# Minibinder mutations against bacterial glycerol-3-phosphate cytidylyltransferase

The target is bacterial glycerol-3-phosphate cytidylyltransferase.

Target sequence: MTTVYTCGTFDMFHVGHLNMLKAAKGLGDKLIVGVSTDEVVEEYKPGSLVVPYEQRLQIVSSIKYVDVCVAQTDRNKYKAWERLRYDVLVVGDDWFGKPDFNEYQEKLDRQGVKVVYLPYTPSVSSSMIRNVLEKRGRGKLL

Starting minibinder: GEEDKEPLSEKEFEEIFEILVAEFEAKAESIFEATVDEEGLVLAVRFLVKQSFFGIDEVPEKDKEELFQRVKEYALRRWKEYLEKKAQ

Computed backbone of the complex, before any changes:
């Protein structure tokens, strides 16, 4: 059985979060999601929250790809691994810019944990692809 | 149905490939820093390509898969370069 873990704030939940959770579930048999408590988020991004932890947890736990939700009470991914013993860590766009990123990656790698980055932040590529395809209607040769 | 979708022309295919490569390059350093093996890199590329086609249903899945394979080949070459540079 392959256990996948991801964590995040999931504030103002949107389709990017949903697609990331779907992809994360596809990497294993069980998806555990850590939802950041208000205290954790306020510590590193003061004043950024819109939706309280209890509501964010309720939304995420209702997503059909999520097998288990847990409270994320600190940002230490290695401590989470010691408790949860997950095989795959999925990180999203929120992972980068954190002071402890490289430290936890090295520790998890030594334990055989696979780290996978899923870039779920919207980009311009979809609109550019749409533009290429719109030329079919205008670019008909006659 | 899938059979009713218009295949990409060669020109359309190459233009979309260049768009996907540019999207990959915009995120490449972050992807490489998070990646521990080839399997992880390939998963990130597959997700990136899938997300780029979100809401775009007129392209056959066969063409999307071929585009993914081309971007994967590109990304693997770039990752090899990254690993060689990091080893210095």
């Amino acid at each position: 059985m392959t256990t996948v873990y991801t964590c995040g704030t999931f504030d103002m939940f949107h389709v990017g979060h949903l697609n990331m959770l779907k992809a994360a579930k596809g990497l294993g048999d069980k998806l555990i999601v850590g939802v950041s408590t208000d205290e954790v988020v306020e510590e590193y991004k003061p004043g950024s929250l819109v939706v309280p932890y209890e509501q964010r947890l309720q939304i995420v736990s209702s997503i059909k790809y999520v097998d288990v939700c847990v409270a994320q009470t600190d940002r230490n991914k290695y401590k989470a691994w010691e408790r949860l013993r997950y095989d795959v860590l999925v990180v999203g766009d929120d992972w980068f810019g954190k002071p402890d990123f490289n430290e936890y990656q090295e520790k998890l790698d030594r334990q055989g944990v696979k780290v996978v980055y899923l870039p779920y932040t919207p980009s311009v590529s979809s609109s550019m692809i749409r533009n290429v395809l719109e030329k079919r209607g205008r670019g008909k040769l006659l | 149905g899938e059979e009713d979708k218009e295949p990409l022309s060669e020109k359309e295919f190459e233009e979309i490939f260049e768009i996907l490569v540019a999207e990959f390059e915009a995120k490449a350093e972050s992807i490489f820093e998070a990646t521990v093996d080839e399997e992880g890199l390939v998963l990130a590329v597959r997700f990136l390509v899938k997300q780029s086609f979100f809401g775009i249903d007129e392209v056959p899945e066969k063409d999307k898969e071929e585009l993914f394979q081309r971007v994967k080949e590109y990304a693997l070459r770039r990752w090899k370069e990254y690993l060689e540079k990091k080893a210095q």

Nothing here is measured experimentally: all structures and effects on binding are computational predictions.

## Trial 1: K27Y/S30D

The K27Y/S30D variant is predicted to associate less readily than the starting sequence, which remains the working design. In the binder's first helix, Tyr27 keeps the contact Lys27 makes with target Pro119 but loses its hydrogen bond to the Thr121 backbone. Asp30, like the serine it replaces, lies against target Phe96 and Tyr117. A charge beside these rings may be costly, though either mutation could be responsible.

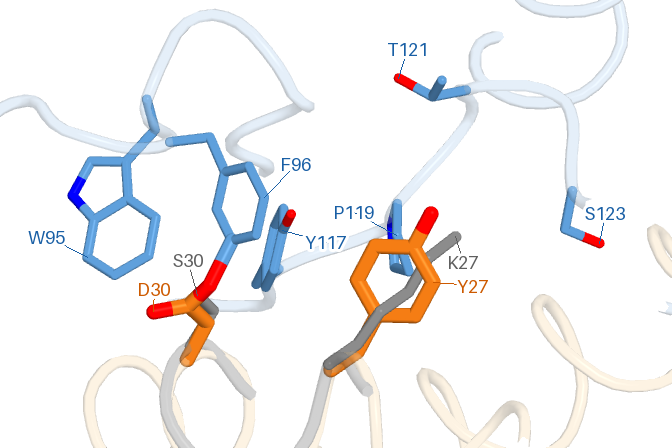
K27Y/S30D near target Phe96, Tyr117, Pro119 and Thr121, with old side chains in gray, new ones in orange and target residues in blue. The close-ups each come from a single predicted structure, whose polar contacts are dashed; some don't hold up in repeat predictions, and the text doesn't count them.

## Trial 2: K27E/F54Y

K27E/F54Y likely binds more loosely than the working design in the model and is dropped. Glu27 still touches target Pro119, but it reverses the charge and loses the Thr121 hydrogen bond. In the binder's second helix, Tyr54 gives up the phenylalanine's contact with target Val15, while its backbone hydrogen-bonds to Arg130. The two effects cannot be separated.

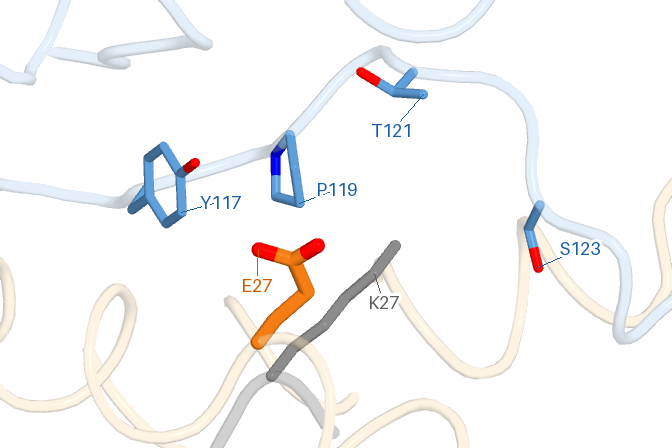
K27E beside target Tyr117, Pro119, Thr121 and Ser123.

## Trial 3: I16Y/I31F

The I16Y/I31F change is predicted to hurt binding and is not kept. Both first-helix positions retain their target partners, Ile129 and Val132 for Tyr16 and Tyr117 for Phe31. However, the backbones of binder Gln51 and Ser52 lose their hydrogen bonds to target Ser126, and binder Glu12 leaves Val132. The bulkier rings may keep the rest of the binder from seating closely.

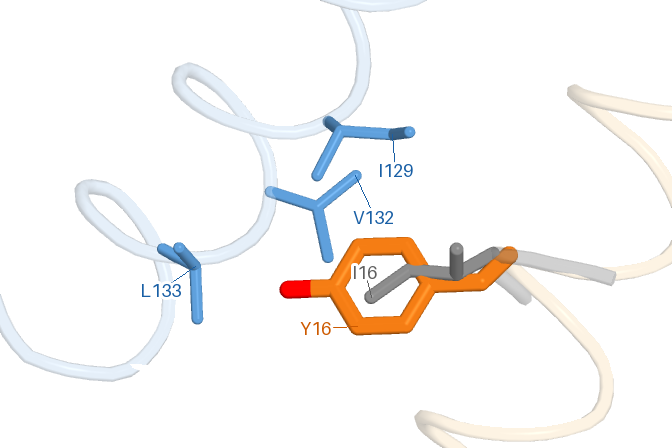
I16Y next to target Ile129, Val132 and Leu133.

## Trial 4: I16V/F47K

I16V/F47K is predicted to associate far less readily, so the working design stands. No reliable bound arrangement emerges, leaving the new contacts unknown. Binder Ile16 normally covers target Ile129 and Val132, and Phe47 in the second helix lies among Asn19, Met20, Ala23, Leu118, Pro119 and Tyr120. A lysine in that largely nonpolar patch is the likelier culprit, although the shorter Val16 may contribute.

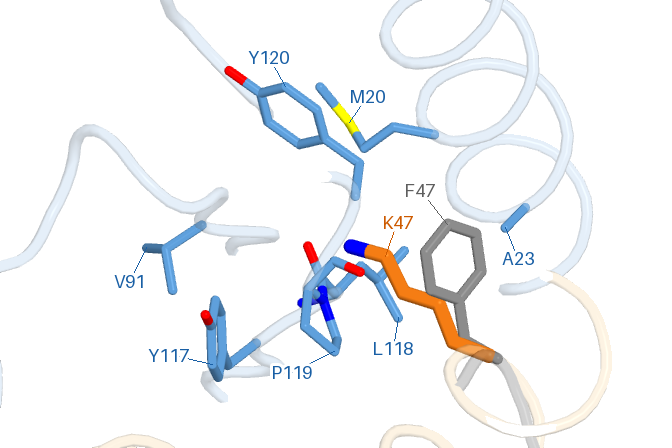
F47K near target Met20, Ala23, Leu118, Pro119 and Tyr120, with the variant overlaid on the earlier design's pose.

## Trial 5: F54A

F54A likely binds more tightly in the model and becomes the working design. Binder Ala54 touches target Asn19, whereas the phenylalanine reaches Val15. Elsewhere, binder Lys27, Ser30 and Val36 gain contacts with target Leu118, Pro119 and Asp109, respectively. Lys27 loses its Thr121 hydrogen bond, Ser30 leaves Phe96 and Ile31 leaves Tyr117. Removing the ring plausibly lets the binder settle differently, and the Thr121 bond appears dispensable.

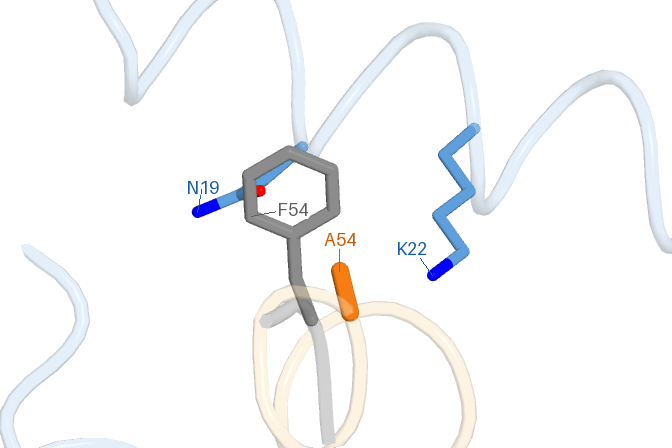
F54A beside target Asn19 and Lys22, with the earlier binder overlaid on the new pose.

## Trial 6: Q51Y

The Q51Y change is predicted to hurt binding badly and is not kept. Gln51, in the binder's second helix, only grazes target Met20, Ala23, Leu118 and Ser126. Tyr51 rests against Asn19, and the binder shifts. Binder Lys27 gains hydrogen bonds to the target backbone at Pro119 and Thr121 but leaves Leu118, while binder Ile19 and Glu23 both leave target Ser125. In this sequence, the ring seems to be accommodated at the expense of first-helix packing.

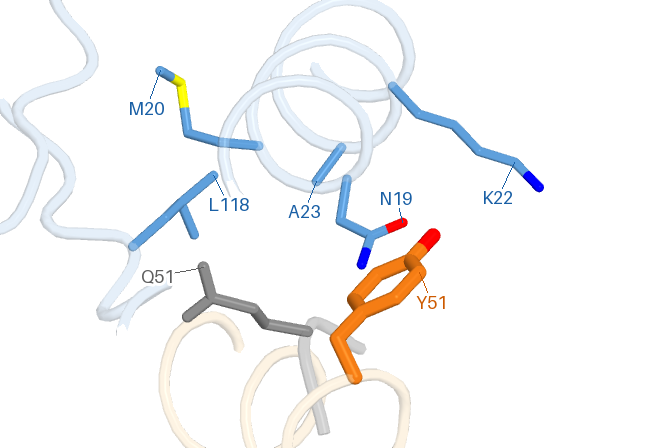
Q51Y among target Asn19, Met20, Lys22, Ala23 and Leu118.

## Trial 7: L8I/L43N

L8I/L43N is predicted to associate far less readily and is discarded. Binder loop residue 8 only brushes target Leu133 and Arg136 in either form. In the second helix, Leu43 lies along target Lys114, whereas Asn43 only skims Ala23 and Gly26. The binder moves, with Lys27 leaving target Leu118 and Ser30 leaving Tyr117 and Pro119, though new contacts form. Losing the nonpolar leucine is the more plausible cause, but it is not tested alone.

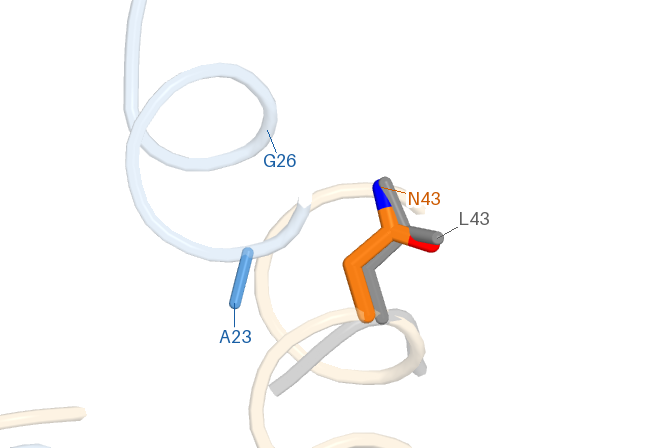
L43N near target Ala23 and Gly26, with the earlier binder overlaid on the new pose.

## Trial 8: V36P

V36P likely binds more loosely in the model and is dropped. Val36, in the loop between the binder's first two helices, sits against target Gln105 and Asp109. Pro36 keeps only a faint contact with Gln105. Proline restricts the backbone and may stop the loop from reaching this surface.

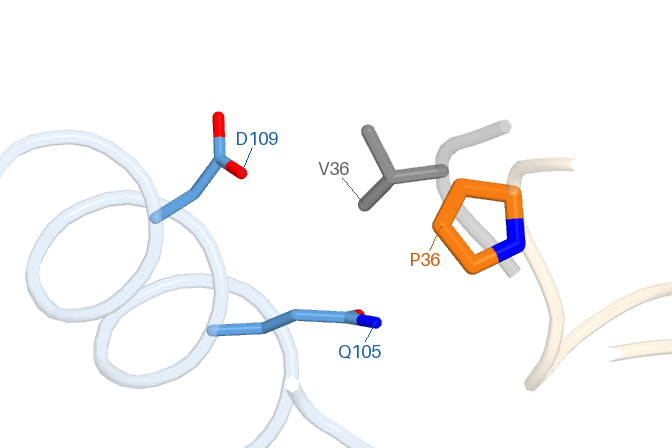
V36P beside target Gln105 and Asp109.

## Trial 9: K50L

The K50L change is predicted to help binding and joins F54A in the working design. Both side chains extend from the binder's second helix to target Ala23 and Gly26, so new partners do not explain the gain. These small residues offer nothing to balance a charge, and leucine probably covers them at a lower cost in lost hydration.

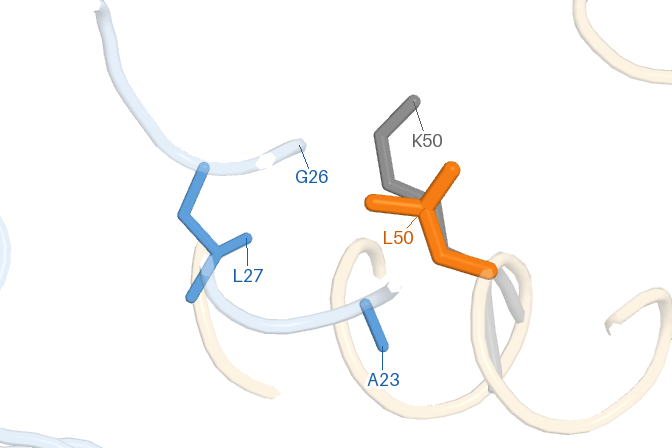
K50L against target Ala23, Gly26 and Leu27.

## Trial 10: R70K

R70K is predicted to associate about as readily as the working design and is not adopted. Neither side chain at this position in the binder's third helix makes lasting contact with the target, and the charge is conserved. Binder Ile31 loses its contact with target Leu118 at no evident cost.

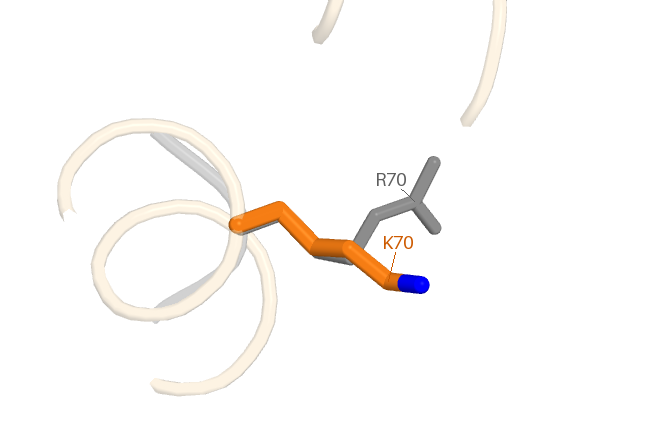
R70K, with no target residue close enough to be drawn.

## Trial 11: A44Y/I56H

A44Y/I56H likely binds more loosely in the model and is not kept. In the binder's second helix, Tyr44 presses against target Val116, which alanine hardly reaches. In the following loop, His56 replaces isoleucine's packing against target Ser126 with hydrogen bonds, keeps Ile129 and adds Arg130. However, binder Lys27 and Ile31 leave target Leu118, and Ser30 leaves Tyr117. The local gains may come at the expense of the wider fit.

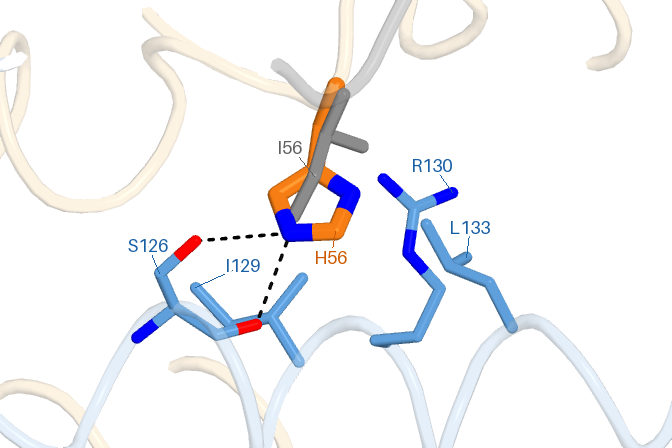
I56H among target Ser126, Ile129, Arg130 and Leu133.

## Trial 12: T35N

The T35N change is predicted to hurt binding and is dropped. Binder loop residue Thr35 lightly touches target Gln105, and Asn35 just as lightly touches Val115. Binder Gln51 gains a contact with target Ala23. These small differences do not explain the outcome.

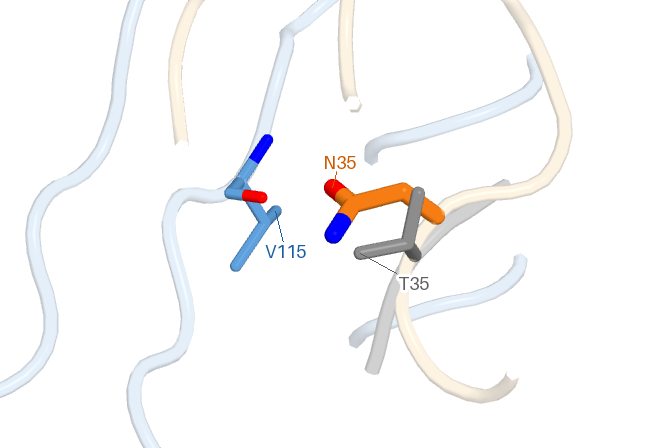
T35N near target Val115.

## Trial 13: L43M

L43M is predicted to associate less readily, so leucine stays. Binder Leu43 lies against target Lys114 and Val116, while Met43 keeps Lys114 and trades Val116 for Val88. Binder Gln51 again gains target Ala23. Together with the Asn43 variant, this suggests that leucine's branched, nonpolar shape suits these target strands.

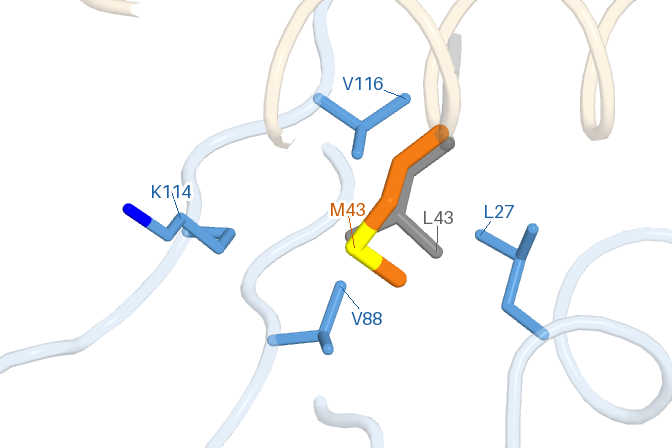
L43M among target Leu27, Val88, Lys114 and Val116.

## Trial 14: L50E/I56L

L50E/I56L likely binds far more loosely in the model and is discarded. Binder Glu50 abandons target Ala23 and Gly26 to hydrogen-bond with Asn19. Leu56 keeps target Ile129 but exchanges Ser126 for Arg130. The binder shifts: Phe47 picks up target Asn19, Met20 and Pro119, while Lys27 and Ile31 leave Leu118 and Ala34 loses its backbone hydrogen bond to Gln105. A penalty for charge at position 50 would fit the K50L result, though Leu56 may share the blame.

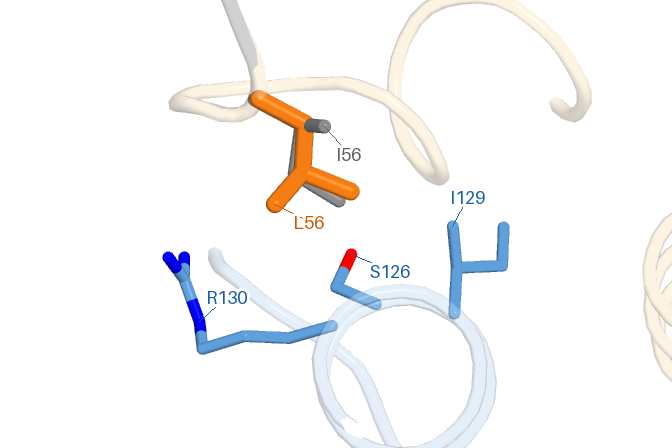
I56L near target Ser126, Ile129 and Arg130, with the earlier binder overlaid on the new pose.

## Trial 15: I19V

The I19V change is predicted to be roughly neutral for binding and is not adopted. In the binder's first helix, Val19 keeps target Ser125 and Met128 but no longer reaches Ile129, and binder Ser30 leaves target Tyr117. Other binder residues also cover Ile129, which may be why the shorter side chain is tolerated.

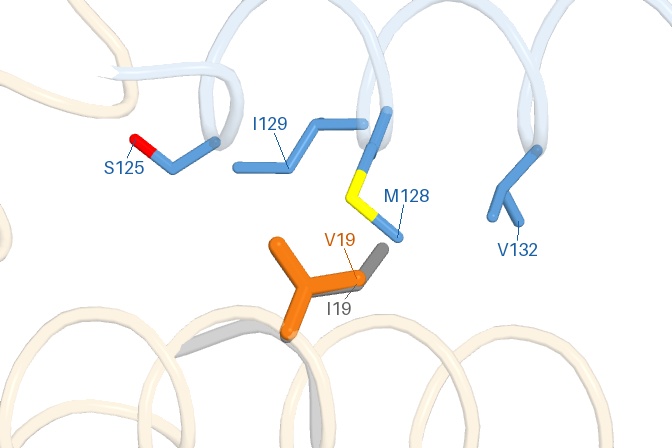
I19V beside target Ser125, Met128, Ile129 and Val132.

## Trial 16: Q51Y/G55S

Q51Y/G55S is predicted to associate more readily and becomes the working design. Where binder Gln51 makes only glancing contacts, Tyr51 now nestles among target Asn19, Met20, Ala23, Leu118 and Ser123. Binder loop residue Ser55 keeps glycine's backbone hydrogen bond to target Arg130, and binder Ile31 leaves Leu118.

Q51Y fares very differently in trial 6, which has neither Leu50 nor Ser55. Either neighbor, or both, may help the ring seat, and serine could act by making the loop less flexible. No variant separates these possibilities.

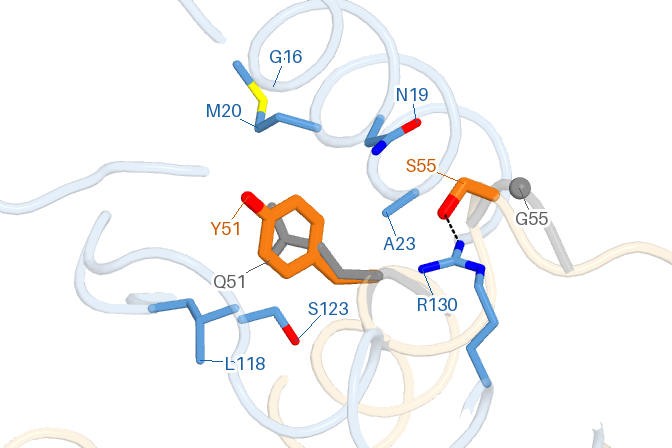
Q51Y/G55S with target Asn19, Met20, Ala23, Leu118, Ser123 and Arg130.

## The final design

The best design overall carries K50L/Q51Y/F54A/G55S. It is predicted to bind far better than the starting sequence, with a confidently modelled interface.

Final sequence: GEEDKEPLSEKEFEEIFEILVAEFEAKAESIFEATVDEEGLVLAVRFLVLYSFASIDEVPEKDKEELFQRVKEYALRRWKEYLEKKAQ

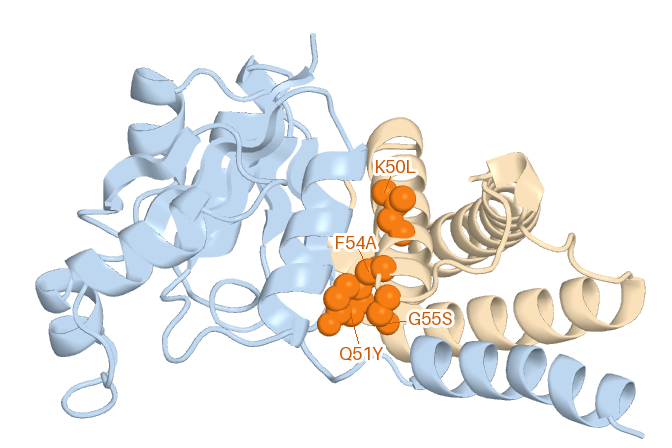
The whole final complex, with the target in pale blue, the binder in pale orange and side chains that differ from the start as orange spheres.

## What this target wants from a binder

The predictions favor nonpolar and aromatic side chains along the binder's second helix. Phe47 covers target Ala23, Ala24, Leu27, Val90, Val116 and Leu118, flanked by binder Leu43 and Leu50. Position 54 does best with a small residue, and tyrosine at 51 is favored only in the sequence that also has Leu50 and Ser55.

The target stretch from Ser125 to Leu133 is met by hydrophobic binder residues Ile16, Ile19 (or valine), Phe53, Ile56 and Val59, with hydrogen bonds from Ser52 and the Ser55 backbone. Binder Lys27, Ser30 and Ala34 line the target surface formed by Phe96 and Tyr117 to Pro119, and Val36 reaches Asp109. Salt bridges join binder Glu12 to target Arg136, and binder Asp37 and Glu39 to target Lys114.

The predictions argue against charge at binder position 50, proline at 36, asparagine at 35 and methionine at 43. On the weaker evidence of paired mutations, they also disfavor charge at 47, a polar residue at 43, larger rings at 16, 31 or 44, and replacing Lys27 or Ile56. Added hydrogen bonds are a poor guide here, as several variants gain them yet are predicted to bind less well.